# Mutating a minibinder against a PLAT/LH2 domain-containing protein

This site asks a binder to satisfy several kinds of chemistry at once. The target, a PLAT/LH2 domain-containing protein from Paenibacillus hunanensis, presents a strand and neighbouring loops where charged, polar and nonpolar groups lie close together. Covering one kind risks burying another without a partner.

Target sequence: MKTFKASILSIAATSLLFANVSFAAEEIPNVDSNTYTAPSAVLSEPLPSDSGLSAQAANYAYNFTIKTQARENAGTDSKISITFYGSNGTYLTQSFPGTFEQGDIDTMRLMLPNMGKITKITLRSDGSGYKPGWRPEYVTIDGPSGTSKFTNFTRSIGAGGADAYTTTN

Starting 78-residue minibinder: NRELLDLGDSEEGLALLRRARRLGERIRRRMLRSIRENLPRPIAEVRIELDLYKDGTFTVTVRYDFPDGSFVQKTVTQ

Predicted structure:
């Protein structure tokens, strides 16, 4: 049987907009628990400086996959970021480009220093947009030290404004 | 397991391809906007993959690759 895959290749933009490339430029409200009332203000104690992560070679692929539940009102128009914590004690917050519509899978690969296995994440929403509430189904993070999967999302994130949801595996 | 469609044979297959292409272009534009708003950086490549199946469904995958080997990707099945 013949199989078919159609690929349409669009060439990347020719101009580089690259003045500052940094993984540690954004401050995001820090939250400690799996249950959260989203504050509209930054927490009183900001995240500490990177624990030396930016000084290490970024040679390892970390693949982040987020599934949004296939249910009504699960998708979000808000801006999403993720804070992830490595077993070596390092952490990073990164904006997650995606559309996060109900039933969708959004994937991001980052090239990072070896953080070990990811043991904790915080999903953050800025609560913006027409439809701010978000119901993820799972997050997986594949890295050089194995796969981490987070499946215990117990509430909508960001429906009441800026919000964060922390979970471990 | 869904079987892939052989496009050489039918108007139905070509219609499915056109629908999948239209969705792919819409996703491409929306992802580009999201990248520019959330993670502005040079783009090395964009790819759109269409997998068309005999049952009339399809999967669209849009992926933006960056020069450092990172990427963002969205997968939609209809």
């Amino acid at each position: 049987m013949k199989t078919f895959k159609a690929s349409i290749l669009s060439i990347a933009a020719t101009s580089l907009l690259f003045a500052n490339v940094s993984f540690a430029a954004e401050e995001i409200p820090n939250v400690d628990s799996n249950t959260y009332t989203a504050p509209s203000a930054v927490l009183s104690e900001p995240l500490p400086s990177d624990s030396g992560l930016s000084a290490q070679a970024a040679n390892y692929a970390y693949n982040f996959t987020i599934k949004t539940q296939a249910r009504e009102n699960a998708g979000t128009d808000s801006k999403i970021s993720i804070t992830f914590y490595g077993s070596n004690g390092t952490y990073l917050t990164q904006s997650f480009p995606g559309t996060f519509e109900q039933g969708d899978i959004d994937t991001m690969r980052l090239m990072l220093p070896n953080m070990g296995k990811i043991t904790k994440i915080t999903l953050r929403s800025d609560g913006s947009g027409y439809k701010p509430g978000w119901r993820p189904e799972y997050v997986t993070i594949d890295g050089p030290s194995g796969t981490s999967k987070f499946t215990n999302f117990t509430r909508s994130i960001g429906a009441g404004g800026a919000d964060a949801y922390t979970t471990t595996n | 397991n869904r079987e892939l469609l052989d496009l050489g044979d039918s108007e139905e297959g070509l219609a499915l391809l056109r629908r999948a292409r239209r969705l792919g272009e819409r996703i491409r534009r929306r992802m580009l906007r999201s990248i520019r708003e959330n993670l502005p950086r040079p783009i090395a490549e964009v790819r759109i993959e269409l997998d068309l199946y005999k049952d009339g469904t399809f999967t669209v995958t849009v992926r933006y690759d960056f020069p450092d080997g990172s990427f963002v990707q969205k997968t939609v099945t209809q």

All structures and rankings here come from computed interfaces, not from measured affinities. Every mutation is in the binder, and each mutant is compared with the parent sequence, meaning the best design up to that point.

## p.Ile35Leu, p.Ile43Val and p.Lys74Arg

This triple mutant ranks far worse and cannot be placed reliably on the target. In the parent sequence, helix residue Ile35 grazes target Pro97, and loop residue Ile43 grazes target Ala13. Lys74, on the binder's third strand, hydrogen bonds to target Thr99 and forms salt bridges with target Asp104 and Asp106. Arginine keeps the charge but may fit that network poorly, although its effect is not isolated.

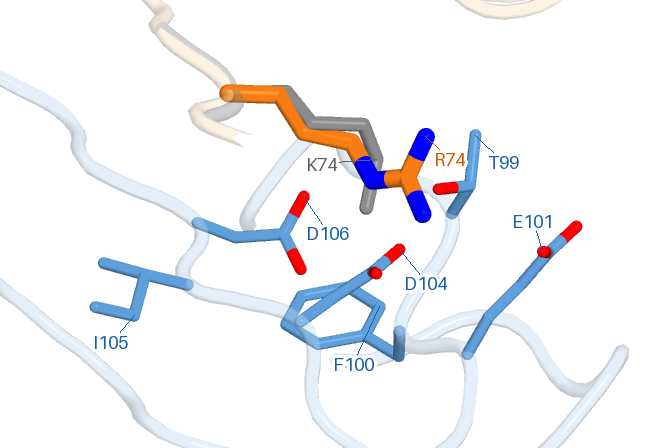
p.Lys74Arg is overlaid on the parent pose, with the old side chain gray, the new one orange, and target Thr99, Glu101, Asp104 and Asp106 among the blue residues. Throughout, dashed lines are the polar contacts of just the one model drawn; the text follows the consensus of the predictions, so the two can differ.

## p.Gln73Tyr

p.Gln73Tyr alone brings a large predicted loss. The binder's Gln73 lies against target Thr107 and pairs with it backbone to backbone. Tyrosine could in principle keep that hydrogen bond, yet no dependable complex emerges, suggesting that the ring is awkward beside the paired strands.

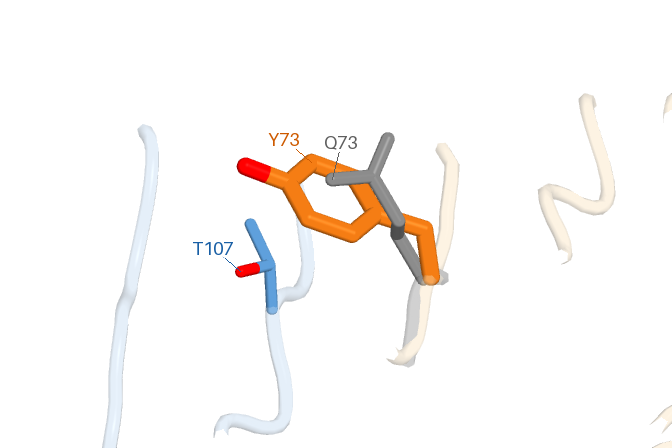
p.Gln73Tyr is overlaid on the parent pose beside target Thr107.

## p.Leu52His, p.Gln73Arg and p.Lys74Tyr

Together these mutations rank worse, leaving the binding mode uncertain. Leu52, on the binder's first strand, only brushes target Phe4. The other two mutations alter the side chain against target Thr107 and remove the charge facing target Asp104 and Asp106, making them the likelier causes.

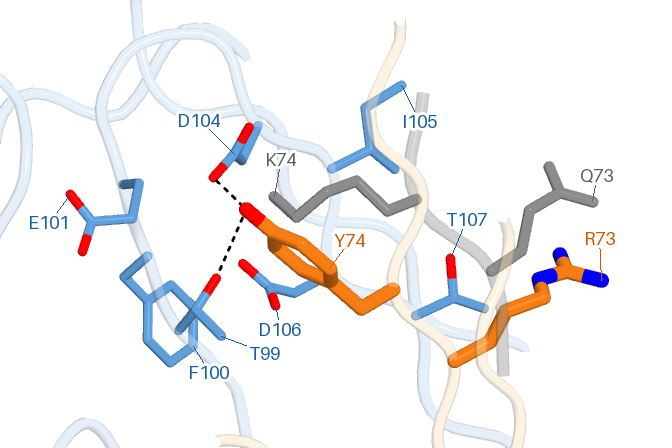
p.Lys74Tyr and p.Gln73Arg appear with target Thr99, Asp104, Asp106 and Thr107.

## p.Phe71Glu

The result of p.Phe71Glu is a predicted loss. Phe71, on the binder's third strand, rests against target Thr107 and Arg109 and shares a backbone hydrogen bond with the latter. Glutamate might seem a natural partner for arginine, but the mutant finds no convincing placement. The ring's broad surface probably serves better than an opposite charge.

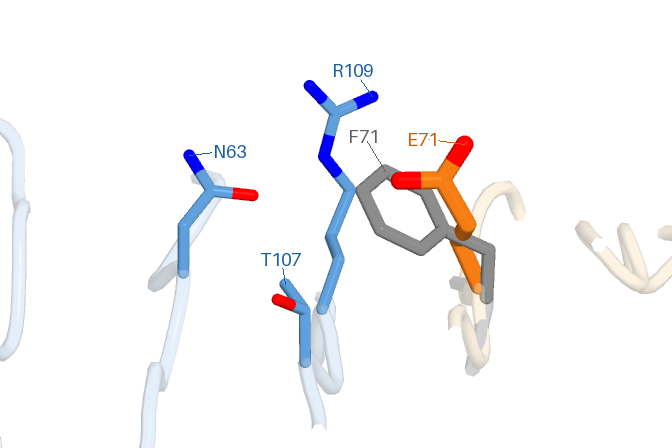
p.Phe71Glu is overlaid on the parent pose with target Asn63, Thr107 and Arg109.

## p.Glu37Tyr

p.Glu37Tyr leaves the ranking essentially unchanged and is not kept. On the binder's helix, Glu37 scarcely reaches target Lys79, whereas tyrosine lies against it. As the binder shifts, its Asn38 trades target Lys79 for Ser95, and its Glu3 leaves target Met1. These changes may simply cancel.

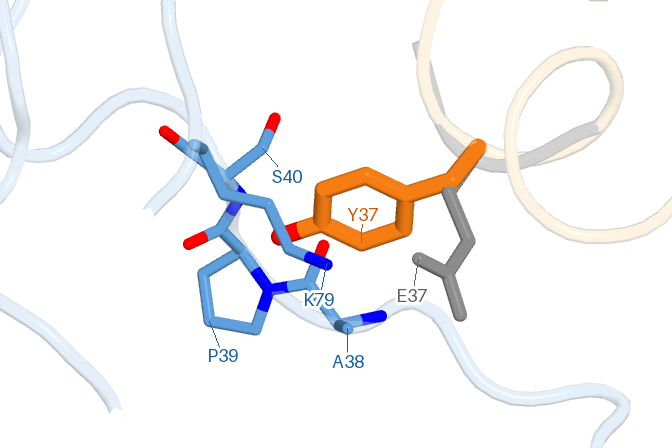
p.Glu37Tyr appears with target Pro39 and Lys79, the parent binder overlaid on the new pose.

## p.Ser34Met

With p.Ser34Met, the design ranks worse. Ser34, on the binder's helix, hydrogen bonds to the backbone of target Gly98. Methionine lacks the hydroxyl and needs more room, and either difference could explain why this mutant has no well-defined position on the target.

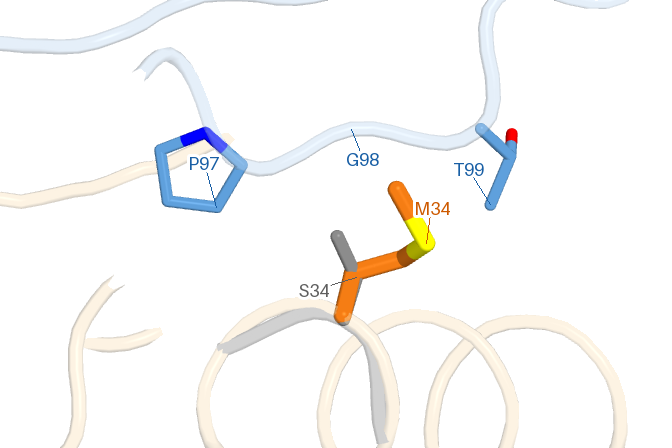
p.Ser34Met is overlaid on the parent pose beside target Pro97, Gly98 and Thr99.

## p.Ala44Glu, p.Glu45Asp and p.Asp51Gly

These first-strand mutations give a predicted loss and no trustworthy complex. In the parent sequence, Ala44 has no persistent target contact, Glu45 grazes target Ser10, and Asp51 lies against target Lys5. Glycine removes that last side chain and may loosen the strand, but this mutant cannot separate the three effects.

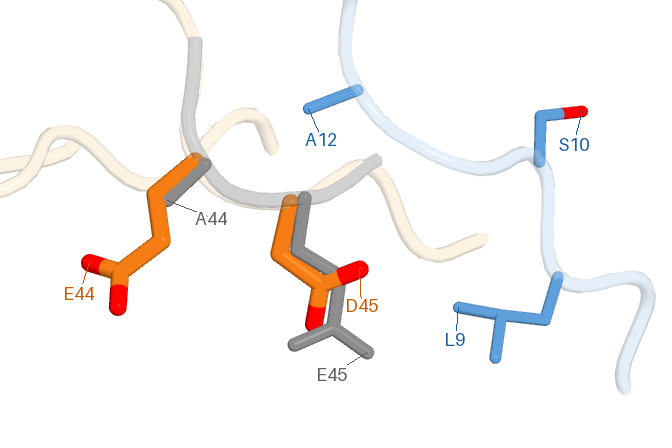
p.Glu45Asp and p.Ala44Glu are overlaid on the parent pose with target Leu9, Ser10 and Ala12.

## p.Ala44Ser, p.Leu50Ile and p.Lys74Glu

This combination ranks far worse, and its placement is unresolved. The binder's Ala44 has no regular partner to lose, while its Leu50 touches target Ala6 and pairs with that residue's backbone. The most drastic change chemically is at binder position 74, where an acid replaces the lysine bridging target Asp104 and Asp106.

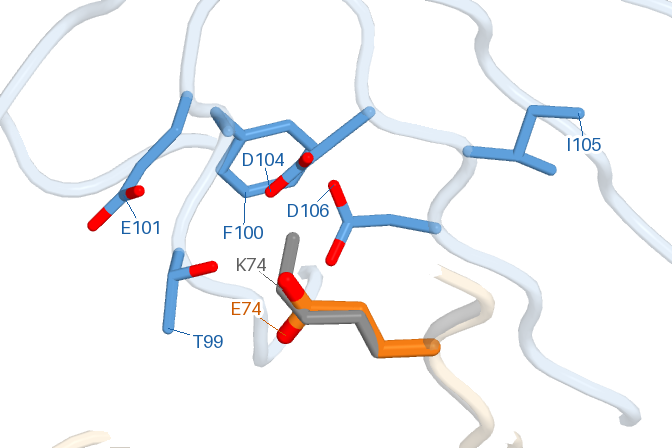
p.Lys74Glu from the triple mutant is overlaid on the parent pose with target Thr99, Asp104 and Asp106.

## p.Lys74Glu

On its own, p.Lys74Glu also produces a large predicted loss, so the other two mutations are not needed for one. Again the binder cannot be positioned with confidence. Glutamate cannot replace lysine's salt bridges and would probably repel target Asp104 and Asp106. Every mutant lacking the binder's Lys74 ranks worse, consistent with a need for both its charge and its shape.

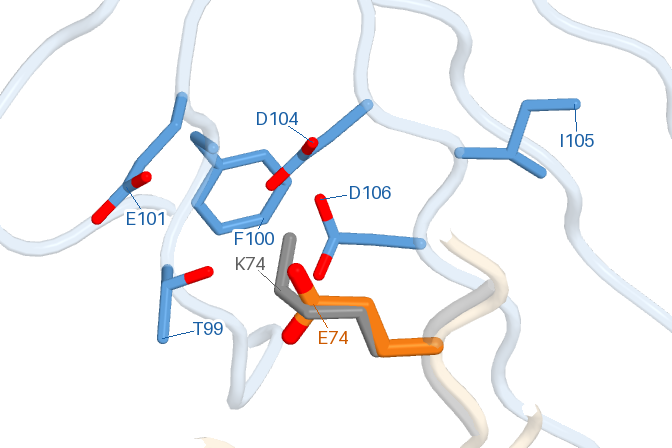
p.Lys74Glu alone is overlaid on the parent pose with target Thr99, Glu101, Asp104 and Asp106.

## p.Leu4Asp, p.Glu45Gln and p.Val46Phe

This mutant ranks about level, so the starting design remains the parent sequence. Binder position 46 exchanges a faint contact with target Ile8 for packing against Ile28. Binder position 4 loses target Thr3, and position 45 skims target Ile11 instead of Ser10.

In the shifted pose, the binder's Ser34 meets target Pro97 but loses its hydrogen bond to Gly98, while binder Leu7 and Leu50 lose their packing with target Phe4 and Ala6. The new nonpolar contacts plausibly offset the lost ones.

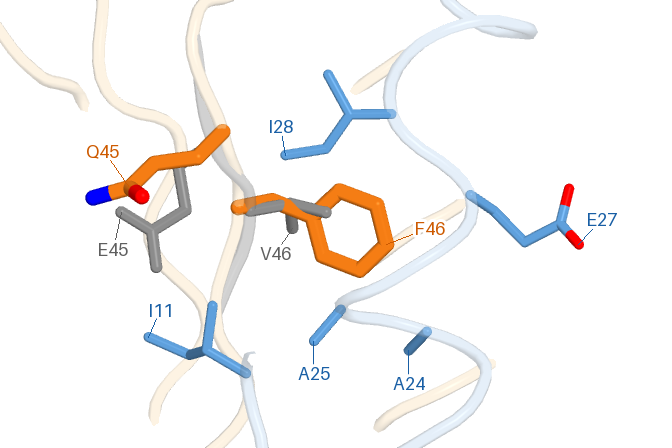
p.Val46Phe and p.Glu45Gln appear with target Ile11 and Ile28, the parent binder overlaid on the new pose.

## p.Arg21Val

p.Arg21Val ranks better and becomes the parent sequence. On the binder's helix, Arg21 lies against target Ile8, whereas valine has no lasting partner. The binder shifts, losing contacts from Glu3 and Leu7 to target Met1 and Phe4, along with the salt bridge from its Glu49 to target Lys5. These losses do not explain the improvement.

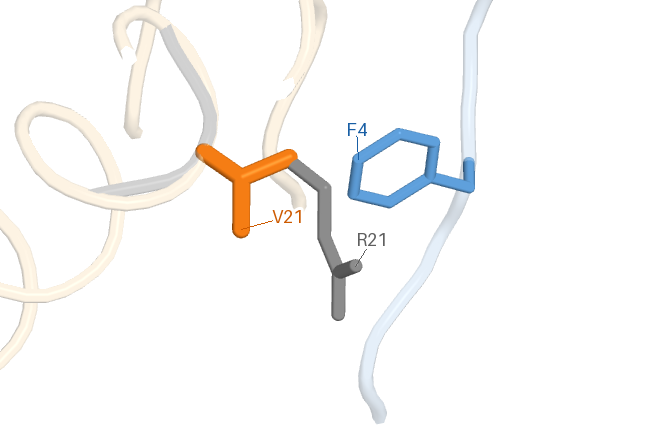
p.Arg21Val appears with target Phe4, the parent binder overlaid on the new pose.

## p.Leu39Met

A predicted gain follows p.Leu39Met, which is carried forward. Both side chains at this binder loop position rest on target Pro97, although the pose moves. Unbranched, flexible methionine may fit the proline ring more closely, but no new contact accounts for the gain.

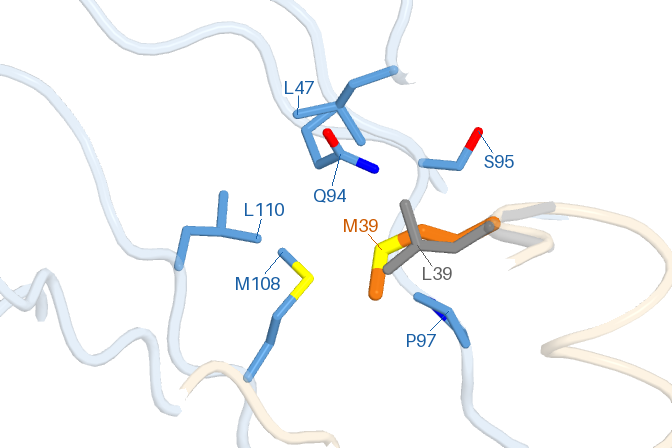
p.Leu39Met appears with target Pro97, Met108 and Leu110, the parent binder overlaid on the new pose.

## p.Asn38Leu

The p.Asn38Leu mutant ranks better and is kept. At the end of the binder's helix, Asn38 contacts target Lys79 and makes a backbone hydrogen bond to target Ser95. After a shift in pose, leucine loses that bond, keeps Lys79 and adds target Pro97. A nonpolar side chain probably suits the proline ring and the hydrocarbon stem of the lysine.

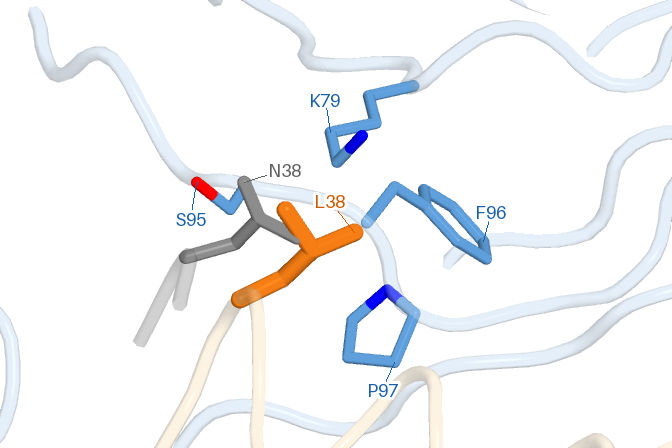
p.Asn38Leu appears with target Lys79, Ser95, Phe96 and Pro97.

## p.Val21Arg, p.Arg47Glu and p.Thr61Ile

These mutations yield a predicted gain, and all three enter the parent sequence. The binder's restored Arg21 brushes target Phe18 and Phe23, where valine only grazes target Thr14. On the binder's first strand, Glu47 lightly meets target Leu9 and Ser10, whereas Arg47 has no consistent contact. Second-strand position 61 has none before or after.

The pose shifts, and the binder's Arg63 no longer sits close to target Arg109. Relief of that repulsion may help, but no single mutation can take the credit. Arginine at binder position 21 is evidently tolerated in this setting.

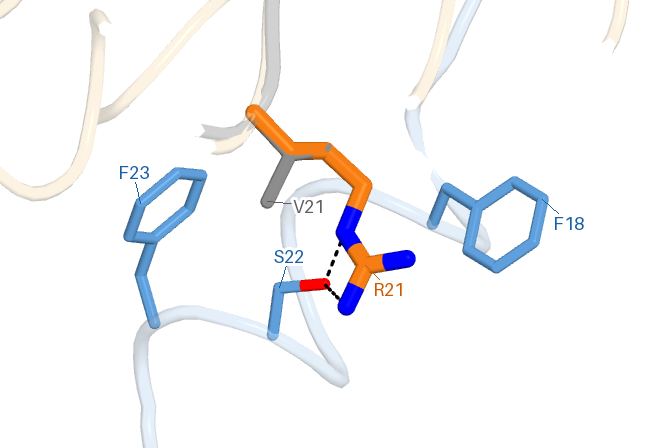
p.Val21Arg appears with target Phe18, Ser22 and Phe23, the parent binder overlaid on the new pose.

## p.Ala44Glu

p.Ala44Glu makes no appreciable difference to the ranking and is set aside. Although the pose moves, neither side chain at this first-strand position steadily engages the target, so the added charge probably has little to act on.

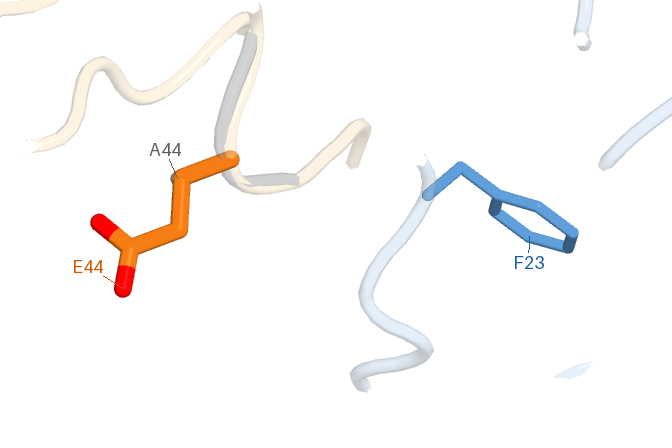
p.Ala44Glu appears with target Phe23, the parent binder overlaid on the new pose.

## p.Ala44Glu, p.Glu45Asp and p.Tyr64Phe

The ranking holds about steady with these mutations, and the parent sequence stays. The pose shifts, but none of these binder strand positions maintains a target contact before or after. Tolerance of the first two mutations points toward p.Asp51Gly as the cause of the earlier loss, though the parent sequence has since changed.

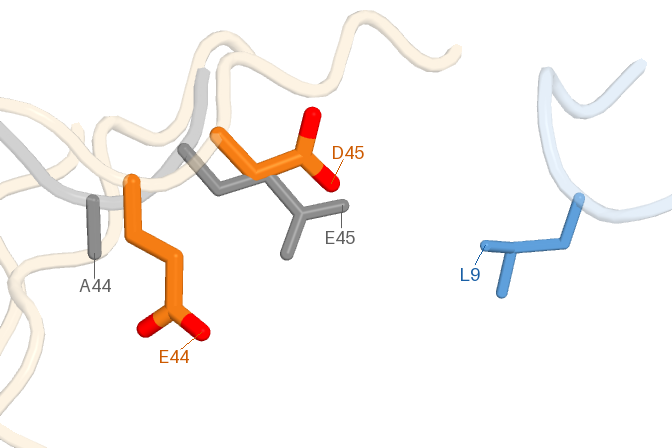
p.Glu45Asp and p.Ala44Glu appear with target Leu9.

## The resulting design and what the target asks of it

The best design ranks far better than the start and has a confidently predicted interface. It carries p.Asn38Leu, p.Leu39Met, p.Arg47Glu and p.Thr61Ile, with position 21 back to arginine.

Final sequence: NRELLDLGDSEEGLALLRRARRLGERIRRRMLRSIRELMPRPIAEVEIELDLYKDGTFTVIVRYDFPDGSFVQKTVTQ

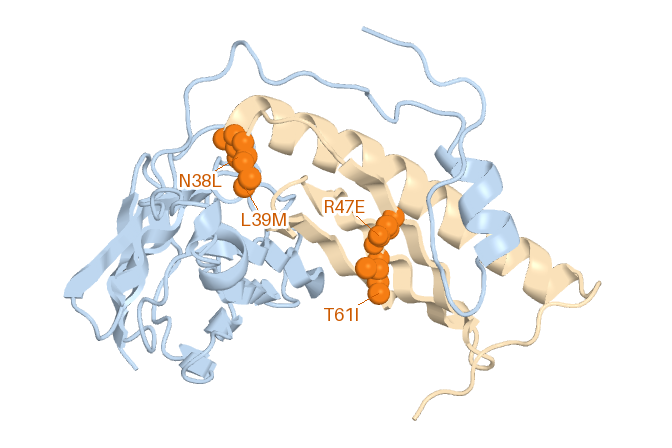
The whole final complex shows the target in pale blue and the binder in pale orange, with side chains that differ from the start as orange spheres.

The predictions favor a binder strand whose residues 71, 73 and 75 pair with the backbone of target Arg109, Thr107 and Ile105. Along it, they prefer an aromatic ring at 71, glutamine over tyrosine at 73, and lysine at 74 to meet target Thr99, Asp104 and Asp106.

Around target Pro97, they favor nonpolar cover from binder Leu38 and Met39, alongside Ile35 and Val72, with the binder's small Ser34 hydrogen bonding to target Gly98. In the final model, binder Arg28 and Arg30 also form salt bridges with target Glu26 and Glu101, and binder Val46 and Ile48 cover target Ile28 and Phe23, though no mutant tests these individually.

The predictions argue against acids at binder positions 71 and 74, methionine at 34 and tyrosine at 73. More tentatively, they discourage any other replacement of Lys74, glycine at binder position 51, and positive charge close to target Arg109.